Interviewer: The target is a PEGA domain-containing protein from Halomonas: MDQYLKVVFPTRRLVWIDGVAAAWTNRVFQVETGHHIVTLGPSMKNFEPDHFDLHVTGTLPTAPLIIEFTRRDTDA

The starting nanobody, numbered sequentially, is: QVQLVESGGGSVQAGGSLRLSCAASGYVSRILVMGWFRQAPGKEREGVAALITGTGLTYYADSVKGRFTVSLDNAKNTVYLQMNSLKPEDTALYYCAALDPDSEGDDYDKDYTYWGQGTQVTVSA

The two are predicted to dock like this:
Amino acid sequence: MDQYLKVVFPTRRLVWIDGVAAAWTNRVFQVETGHHIVTLGPSMKNFEPDHFDLHVTGTLPTAPLIIEFTRRDTDA
Amino acid sequence: QVQLVESGGGSVQAGGSLRLSCAASGYVSRILVMGWFRQAPGKEREGVAALITGTGLTYYADSVKGRFTVSLDNAKNTVYLQMNSLKPEDTALYYCAALDPDSEGDDYDKDYTYWGQGTQVTVSA
């Protein structure tokens, strides 16, 4: 059963779903119902939290689950 | 490292079509995204189209949606840009670009790891 997720970040970058680069930030995309580990990648770790551990259910294309990664300074 | 070689550029009249090719060679197994950029004289380089290599999910700039199609031939490690209904405003030097996990930027409208030399597309009125 397909669910709908949107991952928010200030720039367009890859979204990693269960270890696979599978989507773009700031766009609604489909995932299967159930457990997903979501992150913005193994590289350029200028975001927090490190990942989301989600159970995705009960979503619609017009009412996706929305999660947000915060951009942080990596130059320090 | 990865080398990218573009081909297929040329001159056409408005309304015409061209197909660009970008052959990737070298350490291609780590490439996550292949994409096309263009730069017209006196303008900033802009993203045109991109494709996530593992899933086939595509991205298009609004100015080219419905006219351009990006596709990938995995067997040849070659990405294509089919350009239809070309306009004089599409005149530019077109670049192929590739992103791997070692990218130093967080903005994938511009921060790609490898770049081709470019192929010229000229669309006359």

Designer: Every structure and binding effect here is computed, not measured.

Interviewer: The binder's CDR2 residue Tyr59 rests against target Arg12 and Trp24. What would you anticipate from Y59M?

Designer: Essentially no change in predicted binding. The variant's pose is too uncertain to interpret, and the parent sequence stays.

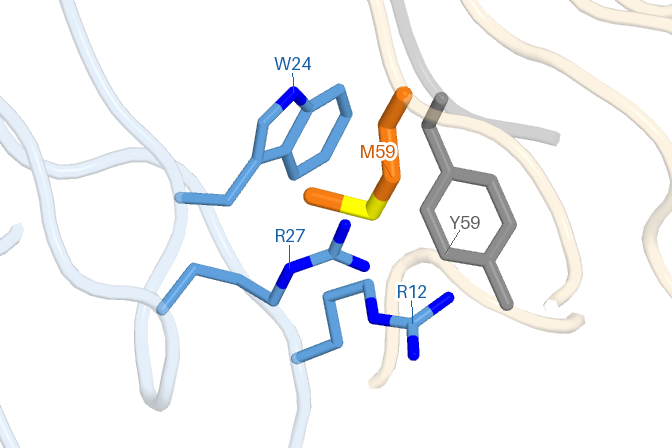
Y59M near Arg12, Trp24 and Arg27, with the old side chain gray, the new orange and target residues blue. The close-ups each come from a single predicted structure, whose polar contacts are dashed; the text goes by what most predictions agree on, which may be fewer bonds.

Interviewer: In CDR3, Asp106 hydrogen-bonds to target Thr11 and Asn46 and pairs with Arg71, while Asp107 touches Thr11. Is binding better or worse with D106G, D107E and Y59M?

Designer: Worse, the prediction suggests. Without a reliable pose, the cause is unclear.

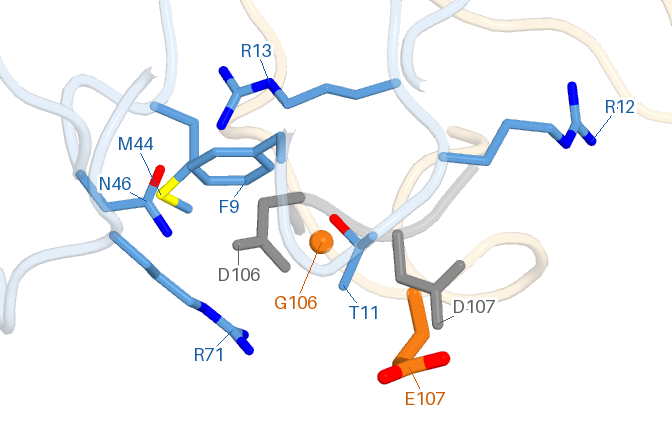
D106G and D107E, overlaid on the earlier pose, near target Thr11, Asn46 and Arg71.

Interviewer: Ile52 touches target Leu14, Ala23 and Trp24. Tyr108 hydrogen-bonds to Arg12 and contacts Arg13, Leu14 and Trp24. How does I52L with D106F and Y108L rank?

Designer: Above the parent sequence in predicted binding, so it takes over. Leu52 trades Ala23 for Ala21 and Ala22, Phe106 gives up the salt bridge but meets target Met44, and Leu108 keeps the Arg12 bonds. Added nonpolar packing may help.

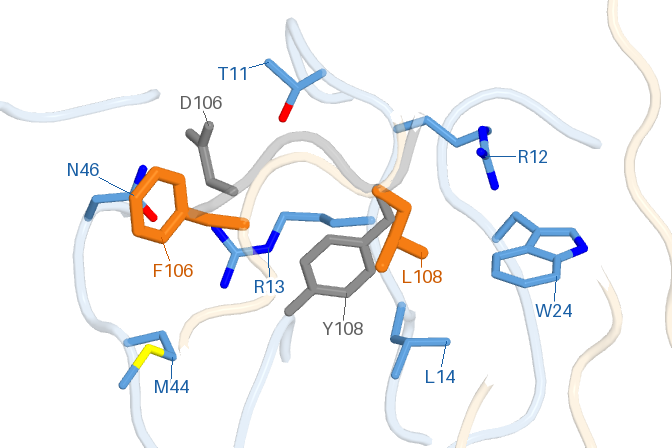
Y108L and D106F near target Arg12, Trp24 and Met44.

Interviewer: Leu108 now lies against target Arg12, Arg13, Leu14 and Trp24. Is L108W a downgrade?

Designer: Yes, a predicted downgrade, so leucine stays. No dependable pose shows why.

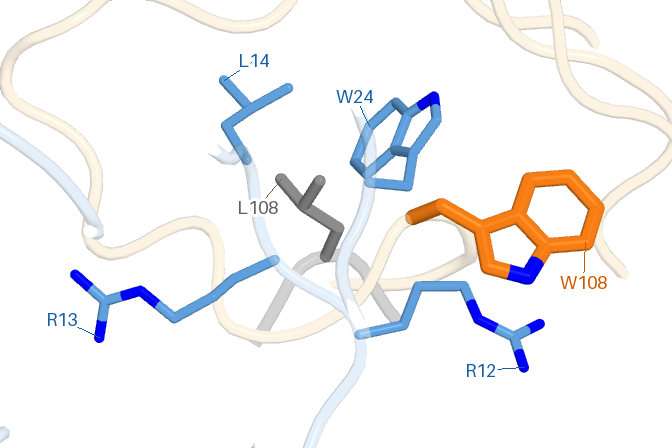
L108W near target Arg12, Leu14 and Trp24.

Interviewer: Leu52 contacts target Leu14, Ala21, Ala22 and Trp24. What do you expect from reverting it, L52I?

Designer: A predicted improvement, which carries forward. Ile52 reaches Ala23 instead of Ala21, and binder Thr55 regains Ala22. Isoleucine's branching probably fits this hydrophobic patch better.

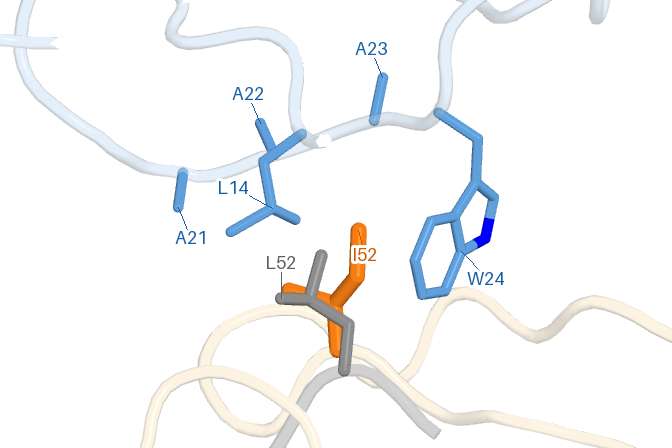
L52I near target Leu14, Ala23 and Trp24.

Interviewer: CDR1's Leu32 touches target Leu14 and Trp16, Gly105 grazes Arg13, and Phe106 meets Thr11, Met44 and Asn46. Better or worse after L32V, G105D and F106G?

Designer: Better, as modelled, giving a new parent sequence. Val32 trades Trp16 for Ala21, and binder Pro101 picks up Trp16 and Pro42. Asp105 makes a backbone hydrogen bond with Asn46, while Gly106 keeps one with Thr11. The loop may settle more comfortably, though no change is isolated.

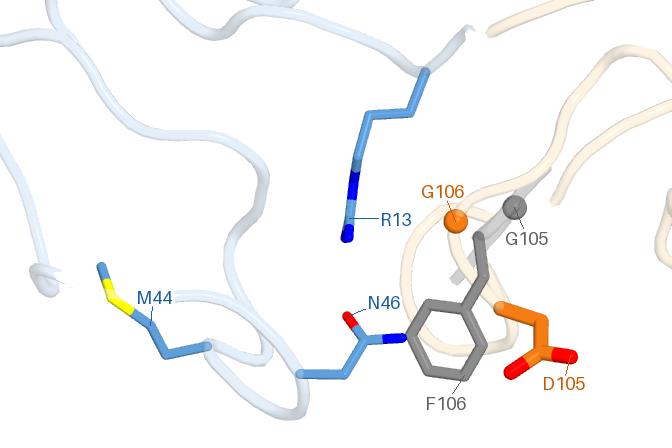
F106G and G105D near target Arg13, Met44 and Asn46.

Interviewer: Gly54 has no steady contact, Asp107 touches target Thr11, and Leu108 meets Arg12, Arg13 and Trp24. Where does G54A with D107E and L108W rank?

Designer: Level in predicted binding, so it is not kept. Glu107 forms a salt bridge with Arg13, Trp108 sits against Arg12 and Trp24, and Ala54 brushes Val20 and Ala21. Packing lost at binder positions 32, 52 and 57 may offset the gains.

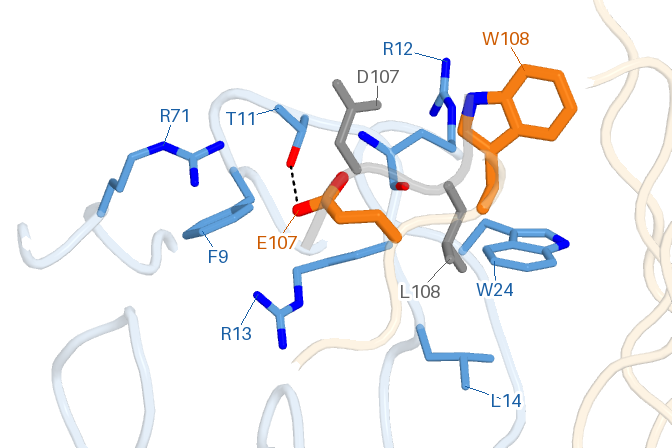
L108W and D107E near target Thr11, Arg13 and Trp24.

Interviewer: Pro101 rests on target Trp16 and Pro42, and Asp105 bonds to Asn46. Is P101Y with D105K a downgrade?

Designer: No, a lateral move in the predictions, and the parent sequence stands. Both replacements keep those contacts. The Asn46 bond involves backbone, which may explain why reversing the charge is tolerated here.

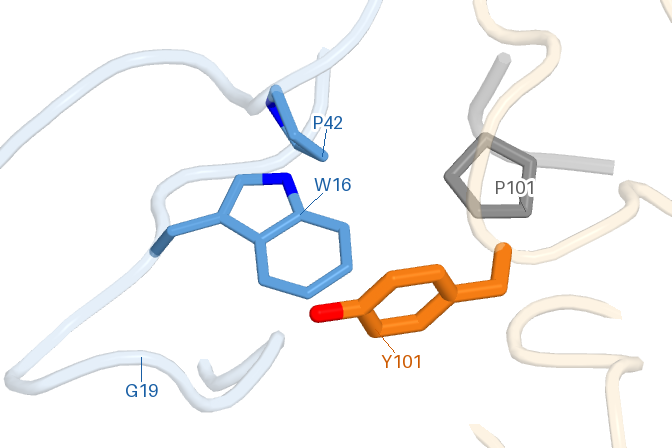
P101Y near target Trp16 and Pro42.

Interviewer: Tyr59 still touches target Arg12 and Trp24. What would Y59M do on this parent sequence?

Designer: Predicted binding declines. Met59 keeps both contacts and adds Arg27, but binder Thr58 loses its backbone bond with Trp24, and Ile52 and Pro101 lose some packing. Those neighboring losses may be responsible.

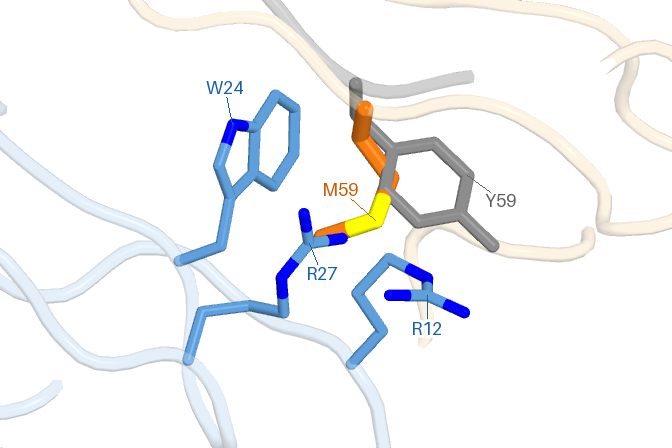
Y59M near target Arg12, Trp24 and Arg27.

Interviewer: Ile52 covers target Leu14 and Ala21 through Trp24, Thr55 touches Ala22, and Asp102 has no steady partner. Better or worse with I52Y, T55M and D102R?

Designer: Far worse, by prediction, with no trustworthy pose. Larger side chains might crowd the alanine patch, but that is conjecture.

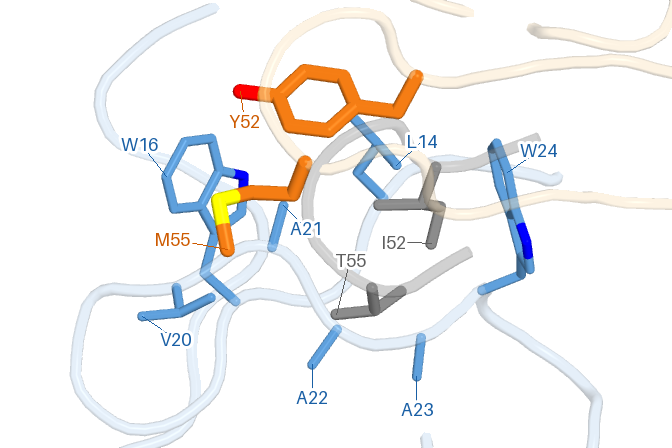
I52Y and T55M near target Leu14, Ala22 and Trp24.

Interviewer: Tyr59 and Leu108 both touch target Arg12 and Trp24. How does Y59M together with L108W rank?

Designer: Higher in predicted binding, becoming the parent sequence. Both replacements contact those same two residues, and binder Thr55, Leu57 and Tyr60 gain backbone hydrogen bonds with Ala22, Trp24 and Arg12, respectively. Neither change helped alone when tried, so flexible methionine may accommodate the larger tryptophan.

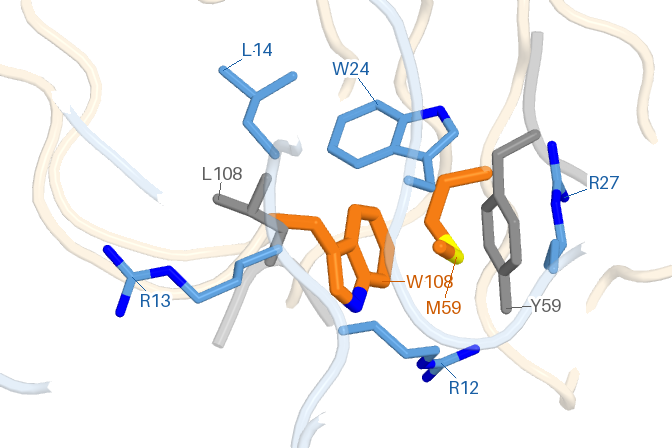
L108W and Y59M near target Arg12 and Trp24.

Interviewer: Ile52 now contacts target Leu14, Ala22, Ala23 and Trp24. Is I52V a downgrade?

Designer: Yes, a large predicted one. Valine, one carbon smaller, loses Ala23 and probably underfills the patch.

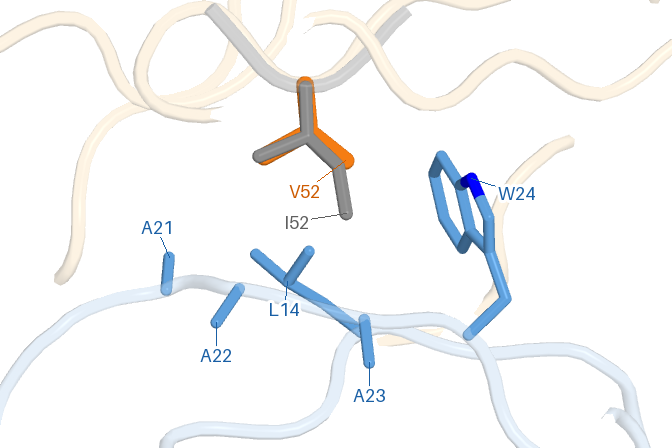
I52V near target Leu14, Ala23 and Trp24.

Interviewer: Val28 has no steady contact, and Met59 touches target Arg12 and Trp24. Asp105 now pairs with Arg13 and bonds to Ser43 and Asn46. What follows from V28T, M59Y and D105Y?

Designer: A predicted decline. Tyr105 exchanges that polar network for Leu14, and Thr28 stays uninvolved. Tyr59 adds Arg27, but binder Tyr60 and Asp62 release Arg12. Losing interactions with Arg12 and Arg13 plausibly costs binding.

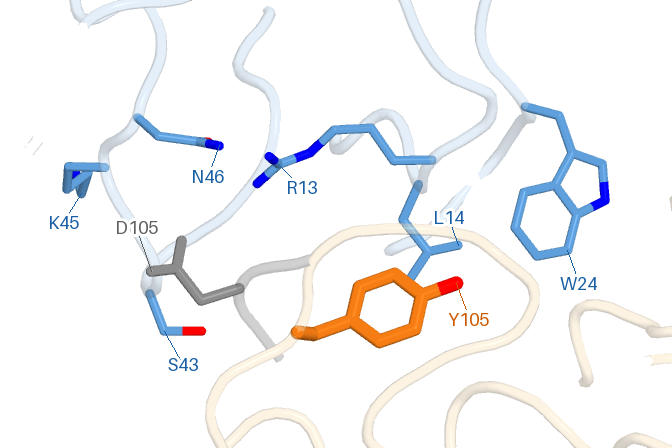
D105Y near target Arg13, Leu14 and Ser43.

Interviewer: Back to Ile52, on target Leu14, Ala22, Ala23 and Trp24. Better or worse with I52T?

Designer: Much worse, as computed. Threonine retains only Trp24. It branches like isoleucine, but is likely too small and polar for this surface.

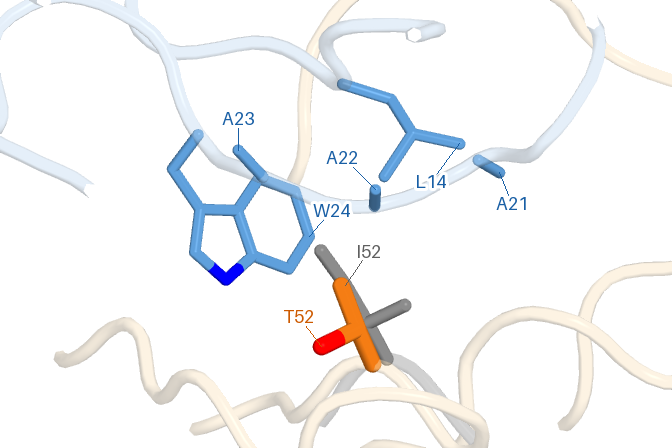
I52T near target Leu14, Ala23 and Trp24.

Interviewer: Val33 touches target Leu14 and Trp24, Glu104 pairs with Arg13 and touches Leu14, and Gly106 skims Arg13. Where does V33A with E104K and G106N rank?

Designer: Far below the parent sequence in predicted binding. Ala33 loses Leu14, Lys104 leaves Arg13 for Met44, and Asn106 still only skims Arg13. Reduced packing and a broken charge pair could both contribute.

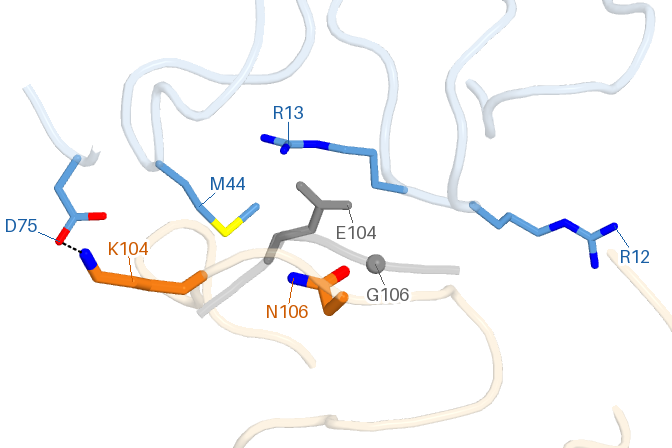
E104K and G106N near target Arg13 and Met44, with the old binder overlaid on the new pose.

Interviewer: Val32 touches target Ala21, Leu57 meets Ala23 and Trp24, and Asp105 holds Arg13, Ser43 and Asn46. Is V32D with L57W and D105Q a downgrade?

Designer: Yes, a steep one in the predictions. Asp32 puts charge against nonpolar Trp16 and Ala21, Trp57 shifts to Arg27 and Phe29, and neutral Gln105 makes only glancing contacts. Any of these could hurt.

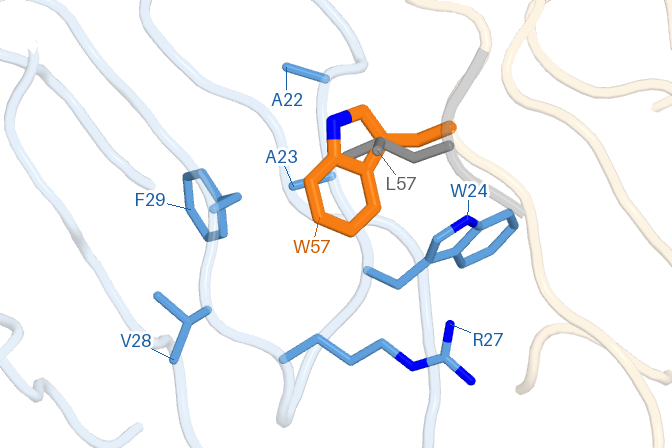
L57W near target Trp24, Arg27 and Phe29.

Interviewer: Met59 lies on target Arg12 and Trp24, while Lys110 has no steady partner. What do you anticipate from M59Y with K110T?

Designer: A large predicted decline. The pose is unreliable. Tyrosine may compete with binder Trp108 for space, but K110T's part is unknown.

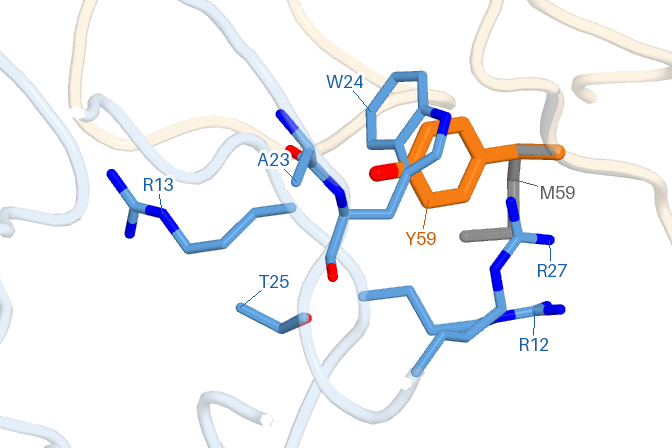
M59Y, overlaid on the earlier pose, near target Arg12 and Trp24.

Interviewer: Thr58 makes backbone bonds with target Trp24 and Arg27, Pro101 touches Trp16, and Asp107 hydrogen-bonds to Thr11. Better or worse after T58V, P101F and D107S?

Designer: Far worse, according to the prediction. All three replacements make only faint contact, and binder Tyr60 and Asp62 lose Arg12. Both loops seem to loosen, with no single culprit established.

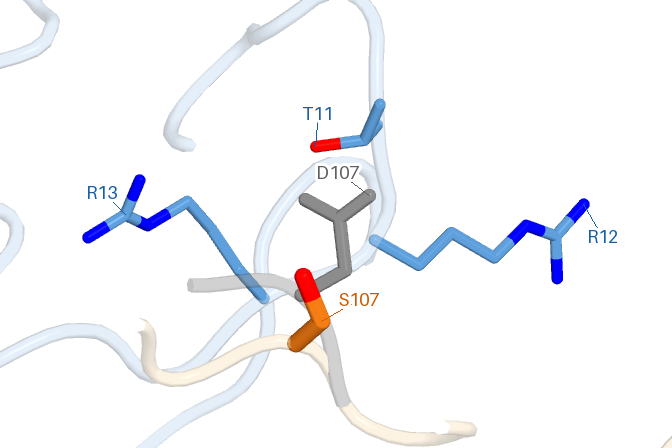
D107S near target Thr11, Arg12 and Arg13.

Interviewer: Which design is best overall?

Designer: The variant that paired Y59M with L108W, predicted to bind far better than the start, with a confidently modelled interface. Its net changes are L32V, Y59M, G105D, D106G and Y108W: QVQLVESGGGSVQAGGSLRLSCAASGYVSRIVVMGWFRQAPGKEREGVAALITGTGLTMYADSVKGRFTVSLDNAKNTVYLQMNSLKPEDTALYYCAALDPDSEDGDWDKDYTYWGQGTQVTVSA

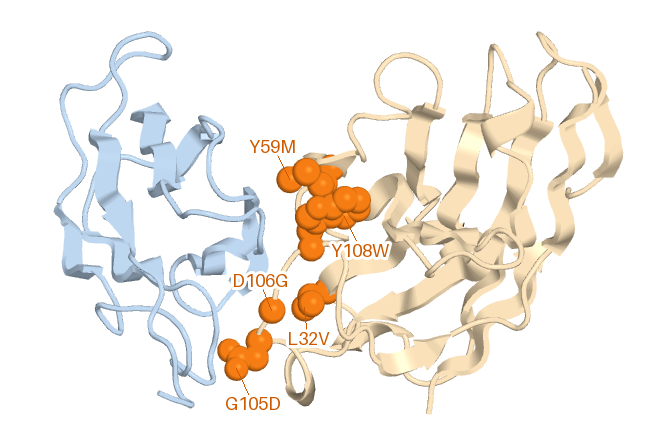
The final complex, target pale blue and binder pale orange, with side chains that differ from the start as orange spheres.

Interviewer: What does this target want from a binder?

Designer: The predictions favor hydrophobic cover for target Leu14 and Ala21 through Trp24. Binder Ile52 has the clearest support, outranking leucine, valine and threonine, with Val32, Val33 and Leu57 alongside. Met59 and Trp108 are favored as a pair against target Arg12 and Trp24, supported by backbone hydrogen bonds from binder positions 57, 58, 60 and 108.

The target's arginines appear to suit acidic partners: binder Asp62 for Arg12, and Glu104 and Asp105 for Arg13, with Asp107 bonding to Thr11 nearby.

Above all, the predictions argue against small or polar residues at binder position 52, and against adopting only half of the Met59 and Trp108 pair. More tentatively, since those changes came in groups, they discourage extra bulk or charge on the hydrophobic patch and removing the acids once they engage Arg13.